Interviewer: The target is a thioredoxin from Eubacteriaceae: MKQFRDISDIKEAICQDNFFILVFSSSNCNVCISVKENIQHLLNKYPYLNFYQVPIDELPAASGDFLVFTVPTVALFHQGKEVYRASRFIPFKELEDKILFYNENL

The starting design is an 87-residue minibinder: SLEEDLKKLSKPFLRIIFKKGKEKEEEENISFFEGLAMALIEVQYSGSADAKDVDAFADILEKYYAENGREEVDKVPAERFLKLADN

Modelled complex:
């Protein structure tokens, strides 16, 4: 799981990766740990899905650039577009339904 | 307006979030609103703020950034809002 430390690297990944999840997290967020573990579990089912972390407390400009003001926030990207987002309480069933839908359209 | 939306939050919350936002602005050499965003992330799990106020402020920030864009929001000075936390 790749962790971004520079906002330009996030933007580059969005342009280059066709299917991925961003997880926005912070150091004081214990819930973020379990969310990352659940997403890692999803990655085992979907080999073309990539997963990246954004430590929002270390990258303040990312809040405004990605409209993220609470953590955890999970965003799914397909072919350069954000197609799903959830914050704080992540409905993993709903997330996986979206992953499955877009996985069929790679 | 942004001022009208902010007035719906509790005065104790506004006082805490604006104080922390200015501290982040100065410490990190970032805009006031970037400081507010950092402060919000910090207080979300600290137990010092009501979850209702956290959620409402997050919605206000999201709306304002979405309507104006980061560059314009980054220019907005703290002084415009300081009196909202007074009283």
């Amino acid at each position: 799981m790749k962790q971004f430390r520079d906002i330009s690297d996030i933007k580059e990944a969005i342009c280059q990766d066709n299917f991925f999840i961003l997880v926005f997290s912070s150091s004081n967020c214990n819930v973020c740990i379990s969310v990352k573990e659940n997403i890692q579990h999803l990655l085992n089912k979907y080999p073309y899905l990539n997963f990246y972390q954004v430590p929002i407390d270390e990258l303040p400009a990312a809040s405004g650039d990605f409209l993220v003001f609470t953590v955890p926030t999970v965003a799914l990207f397909h072919q350069g577009k954000e197609v799903y987002r959830a914050s704080r309480f992540i409905p993993f069933k709903e997330l996986e339904d979206k992953i499955l839908f877009y996985n069929e359209n790679l | 307006s942004l001022e009208e939306d902010l007035k719906k939050l509790s005065k104790p919350f506004l006082r805490i979030i604006f104080k922390k936002g200015k501290e982040k602005e100065e410490e990190e050499n970032i805009s006031f609103f970037e400081g507010l965003a950092m402060a919000l992330i910090e207080v979300q799990y600290s137990g010092s703020a009501d979850a209702k106020d956290v959620d409402a402020f997050a919605d206000i920030l999201e709306k304002y950034y979405a309507e104006n864009g980061r560059e314009e929001v980054d220019k907005v000075p703290a002084e415009r809002f300081l009196k909202l936390a007074d009283n």

Where do they meet?

Designer: Binder helices 3 and 4 gather around target F69, a loop residue, using A37, L40, I41, L61, E62 and Y65. Binder Q44 and Y45 hydrogen-bond to the backbone of target V71, while binder D55 and R70 form salt bridges with target R88 and D65, respectively. These structures and all effects on binding are a model's predictions, presumably sensible but unmeasured.

Interviewer: Each step alters the incumbent, the best binder so far. What does Q44E do in helix 3?

Designer: It is predicted to weaken binding greatly. Glutamine packs against target T70 and V71 and bonds to the latter's backbone; glutamate instead pairs with target R88. The salt bridge seems a poor exchange for that hold on the loop.

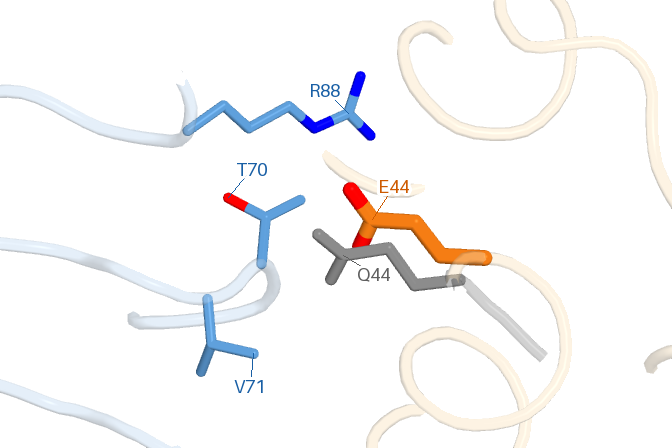
Q44E near target T70, V71 and R88, with the old side chain gray, the new one orange and target residues blue. The close-ups each come from a single predicted structure, whose polar contacts are dashed; the text follows the consensus of the predictions, so the two can differ.

Interviewer: And D55Q, in helix 4?

Designer: Predicted binding is essentially unchanged, so D55 stays. The salt bridge to target R88 becomes a hydrogen bond, apparently an adequate replacement here.

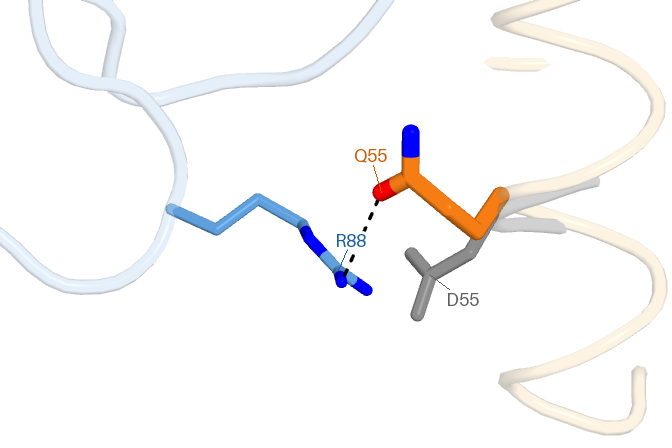
D55Q beside target R88.

Interviewer: What about A58Q, one turn along?

Designer: Modelled binding weakens sharply. Alanine only grazes target F69 and T70. Glutamine hydrogen-bonds to that threonine, but binder I41 and Q44 lose their packing against target V71, suggesting that the longer side chain disturbs its neighbours' fit.

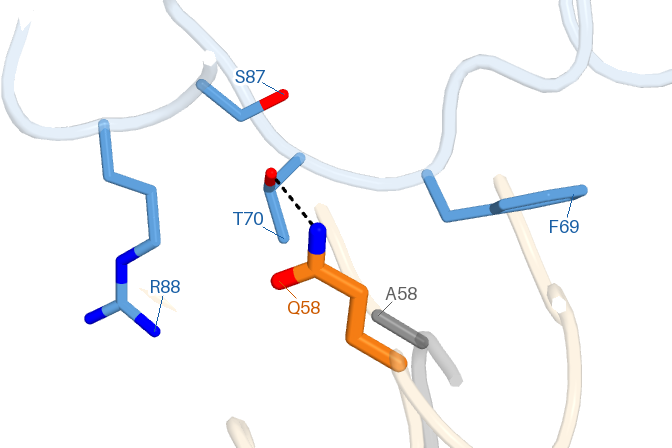
A58Q with target F69, T70, S87 and R88.

Interviewer: How does L61Y/Y65L fare in the same helix?

Designer: The pair is predicted to weaken binding considerably. Position 61 still meets target F69, but position 65 trades target G64 and F69 for L67. The binder shifts, again losing packing against target V71. Neither substitution can be blamed separately.

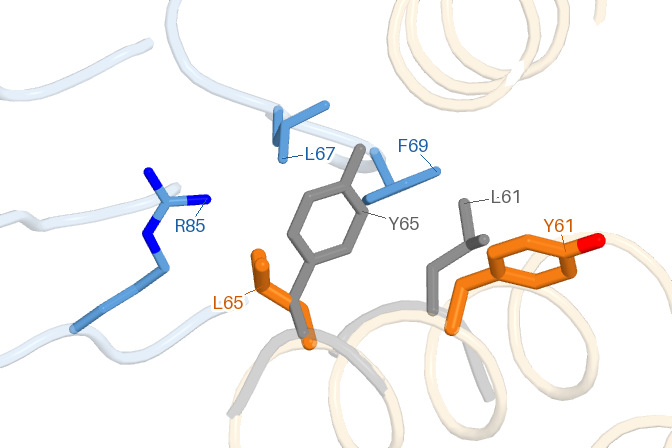
L61Y/Y65L near target L67, F69 and R85, with the old binder laid onto the new pose.

Interviewer: Back in helix 3, what comes of Y45L?

Designer: It is predicted to strengthen binding and joins the incumbent. Tyrosine's contacts with target C29 and V71 give way to leucine's with target D57. The binder repositions, leaving target P60 while bringing its F33 against target F69 and its E34 against target G64. The smaller side chain may permit a better overall seating, even at the cost of a hydrogen bond.

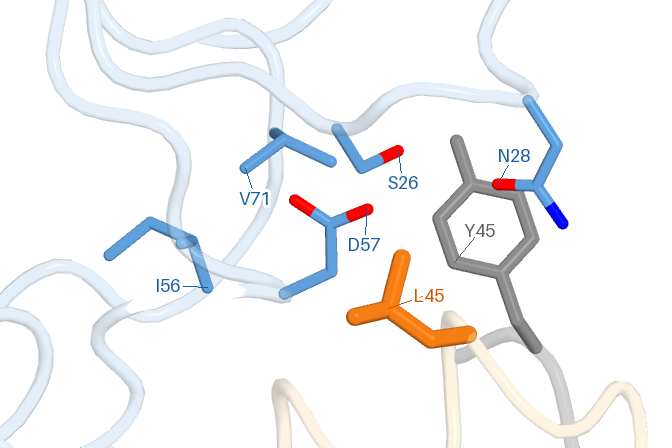
Y45L near target S26, N28, I56, D57 and V71, with the old binder laid onto the new pose.

Interviewer: What follows from A37W/L61F, spanning both helices?

Designer: Binding is expected to weaken severely. Binder A37 and L61 both touch target F69 in the incumbent, but the variant cannot be placed reliably. Tryptophan may overfill alanine's space, though this step does not isolate it.

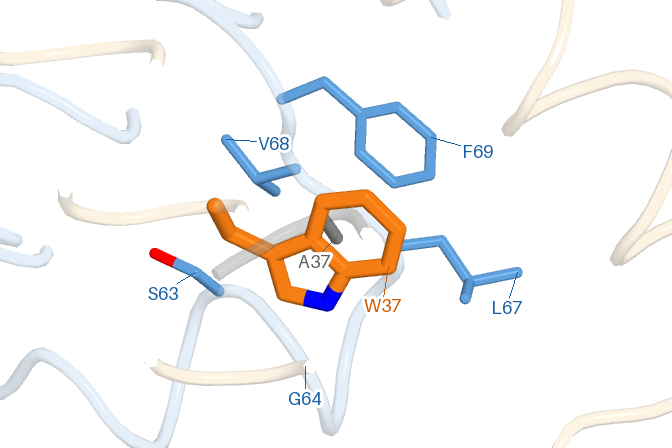
A37W with target S63, G64, L67, V68 and F69.

Interviewer: And F33M/E34Q, early in helix 3?

Designer: Computed binding holds level, and the incumbent stays. Methionine keeps phenylalanine's contact with target F69. Glutamine removes a negative charge near target D65 and hydrogen-bonds to the backbone of target G64. The contacts do not explain why this brings no net gain.

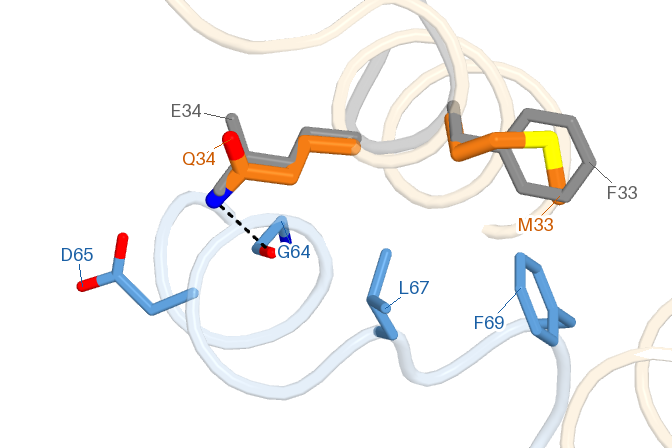
F33M/E34Q beside target G64, D65, L67 and F69.

Interviewer: Further along, what does L40F/I41D do?

Designer: It is predicted to weaken binding drastically, leaving no trustworthy placement. In the incumbent, L40 touches target F69, and I41 nestles among target I56, S63, V68, F69 and T70. Burying aspartate's charge there is probably costly, although the added phenylalanine may contribute.

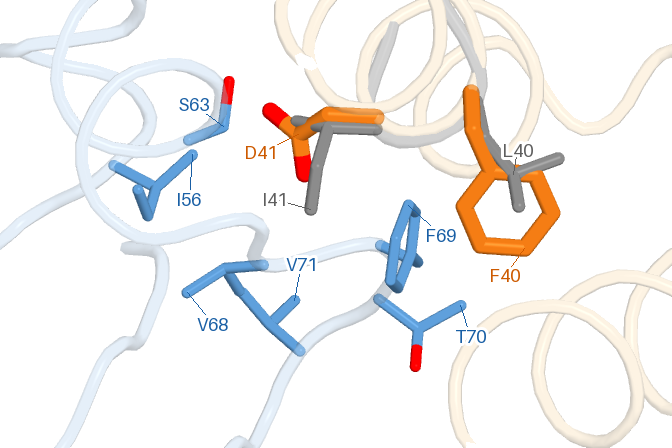
L40F/I41D laid onto the earlier design's pose, near target I56, S63, V68, F69, T70 and V71.

Interviewer: What about E34M/A37G in that helix?

Designer: Predicted binding becomes much weaker. Alanine rests against target L67 and F69, whereas glycine makes no steady contact. The pose moves, with methionine meeting target P60 and A61 and binder I41 losing target S63 and V68. Glycine might both leave a gap and loosen the helix, but its share is uncertain.

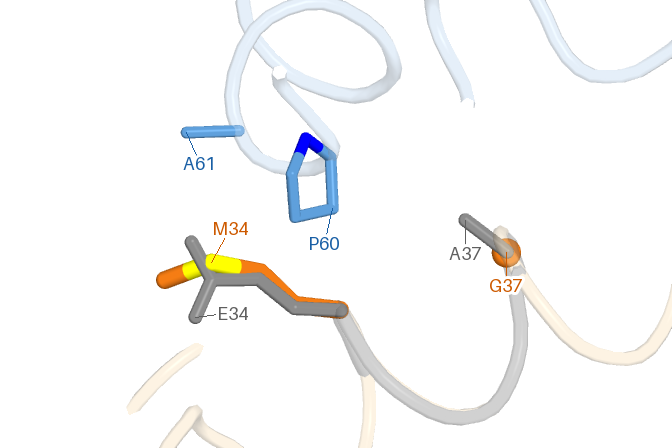
E34M/A37G near target P60 and A61, with the old binder laid onto the new pose.

Interviewer: How does L40T/E62D turn out, with a substitution in each helix?

Designer: This step is predicted to strengthen binding, and both substitutions carry forward. The shorter side chains still touch target F69. Position 62 loses its hydrogen bond to target S87, but binder I41 gains a backbone-to-backbone hydrogen bond with target F69. Trimming around the ring may let the main chains approach, though neither substitution earns the credit alone.

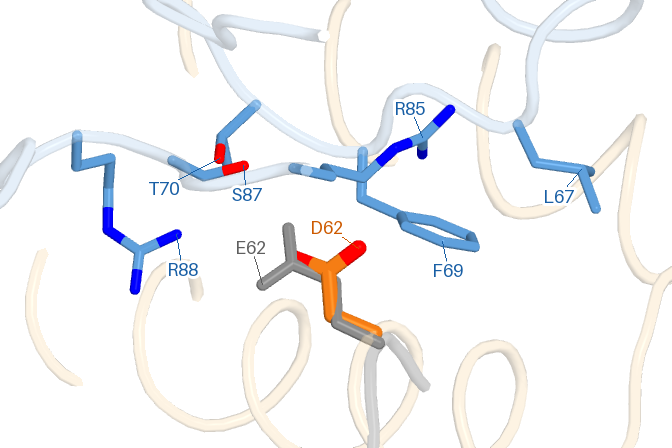
E62D with target L67, F69, T70, R85, S87 and R88.

Interviewer: On that incumbent, what does F33M/E34Y do?

Designer: It weakens modelled binding. Methionine retains target F69, and tyrosine adds target L67 while removing the like charge near target D65. Losses elsewhere may outweigh this: binder L45, D62 and Y65 part from target D57, F69 and R85, respectively.

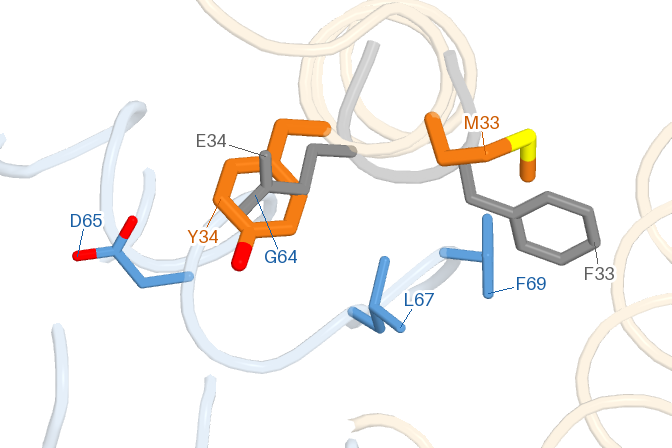
F33M/E34Y beside target G64, D65, L67 and F69.

Interviewer: And A37V by itself?

Designer: The prediction is far weaker binding. Valine keeps alanine's contacts with target L67 and F69 and adds target S63 and V68, yet binder L45 and Y65 lose target D57 and R85. Its branched bulk may wedge the surfaces apart, and valine also suits helices less well.

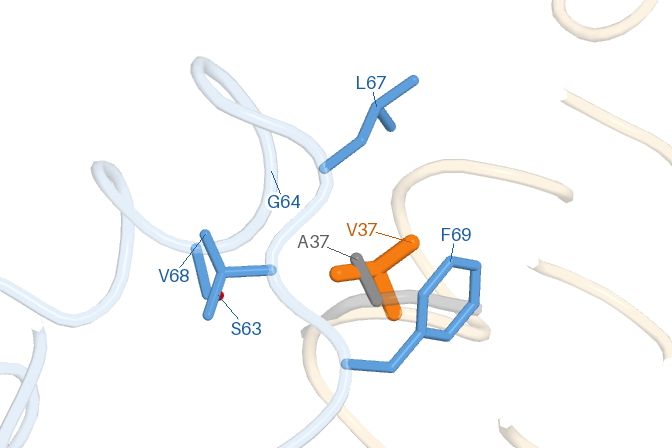
A37V among target S63, G64, L67, V68 and F69.

Interviewer: Next door, what about M38F?

Designer: Expected binding stays about the same, so methionine remains. Phenylalanine extends the contact with target P60 to target A61 and G64. Covering more of this target helix apparently adds little.

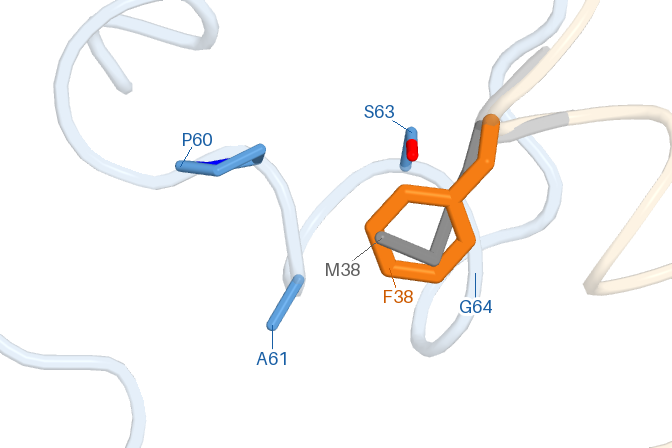
M38F near target P60, A61, S63 and G64.

Interviewer: What happens with L36I/Y65F, in helices 3 and 4?

Designer: Binding is predicted to weaken. Isoleucine meets target F69, which leucine only brushes, and position 65 exchanges target R85 for that same ring. Meanwhile, binder F33 and D62 lose the ring, and binder I41 loses its backbone hydrogen bond. The new contacts may displace more useful ones.

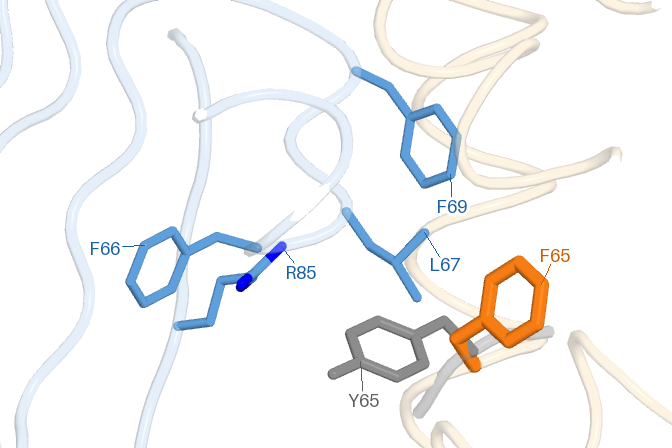
Y65F with target F66, L67, F69 and R85.

Interviewer: And E34H/D55Q?

Designer: Together they weaken computed binding markedly. Histidine stays against target G64, glutamine gives up the salt bridge while still bonding to target R88, and binder I41 loses its backbone bond to target F69. The earlier neutral D55Q might implicate histidine, but that comparison uses a different incumbent.

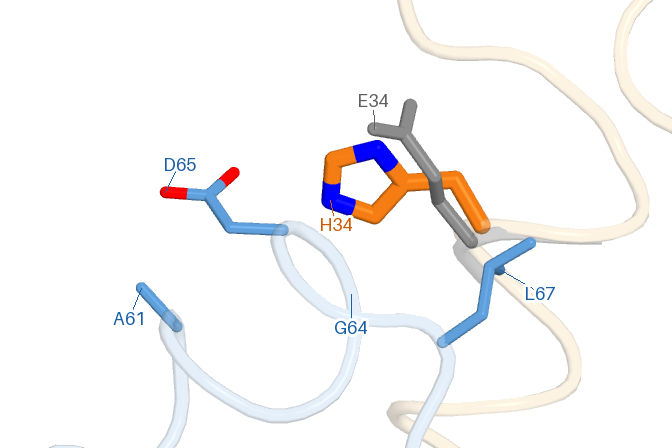
E34H near target A61, G64, D65 and L67.

Interviewer: What does E34W do alone?

Designer: It is predicted to weaken binding. Tryptophan keeps target G64 and lies against target D65, replacing glutamate's apparently unfavorable charge. These contacts offer no clear reason for the decline.

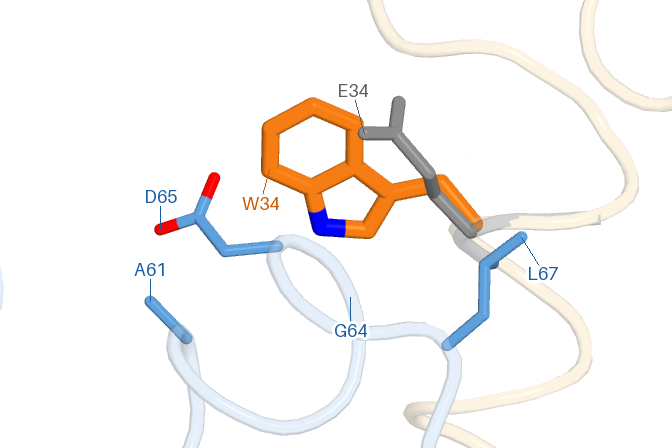
E34W near target A61, G64, D65 and L67.

Interviewer: Which design comes out best overall?

Designer: The one carrying L40T/Y45L/E62D, with a confidently modelled interface and much stronger predicted binding than the start: SLEEDLKKLSKPFLRIIFKKGKEKEEEENISFFEGLAMATIEVQLSGSADAKDVDAFADILDKYYAENGREEVDKVPAERFLKLADN

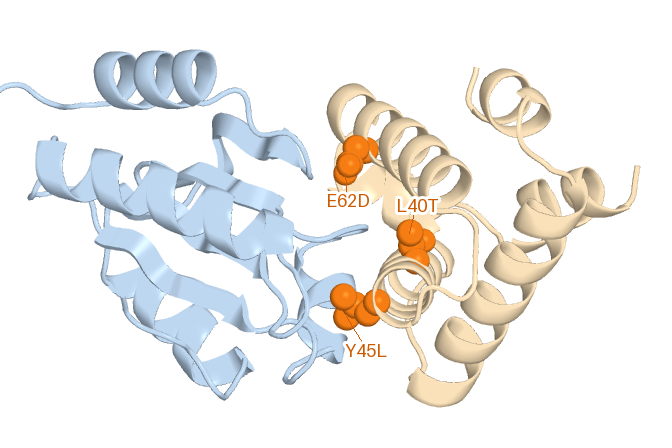
The final complex, with the target pale blue, the binder pale orange and side chains that differ from the start as orange spheres.

Interviewer: What does this target want from a binder?

Designer: The predictions favor a close fit around target F69, supplied by binder F33, A37, T40, I41, L61 and D62. They favor alanine at 37, hydrophobic isoleucine at 41 with its backbone bonded to the target loop, and the shorter threonine and aspartate together at 40 and 62. Around this core, they favor glutamine at 44 for the backbone of target V71, leucine over tyrosine at 45, and retaining binder Y65 against target L67 and R85 and binder D55 against target R88. Position 38 accepts methionine or phenylalanine.

They argue against extra bulk at binder positions 37 and 58 and an acid at 44. Less certainly, because the evidence comes from pairs, they disfavor glycine at 37 and an acid at 41. No variant replacing binder E34 improves on its incumbent, despite the nearby like charge. Above all, the predictions favor preserving the fit along the target loop over adding contacts that disturb it.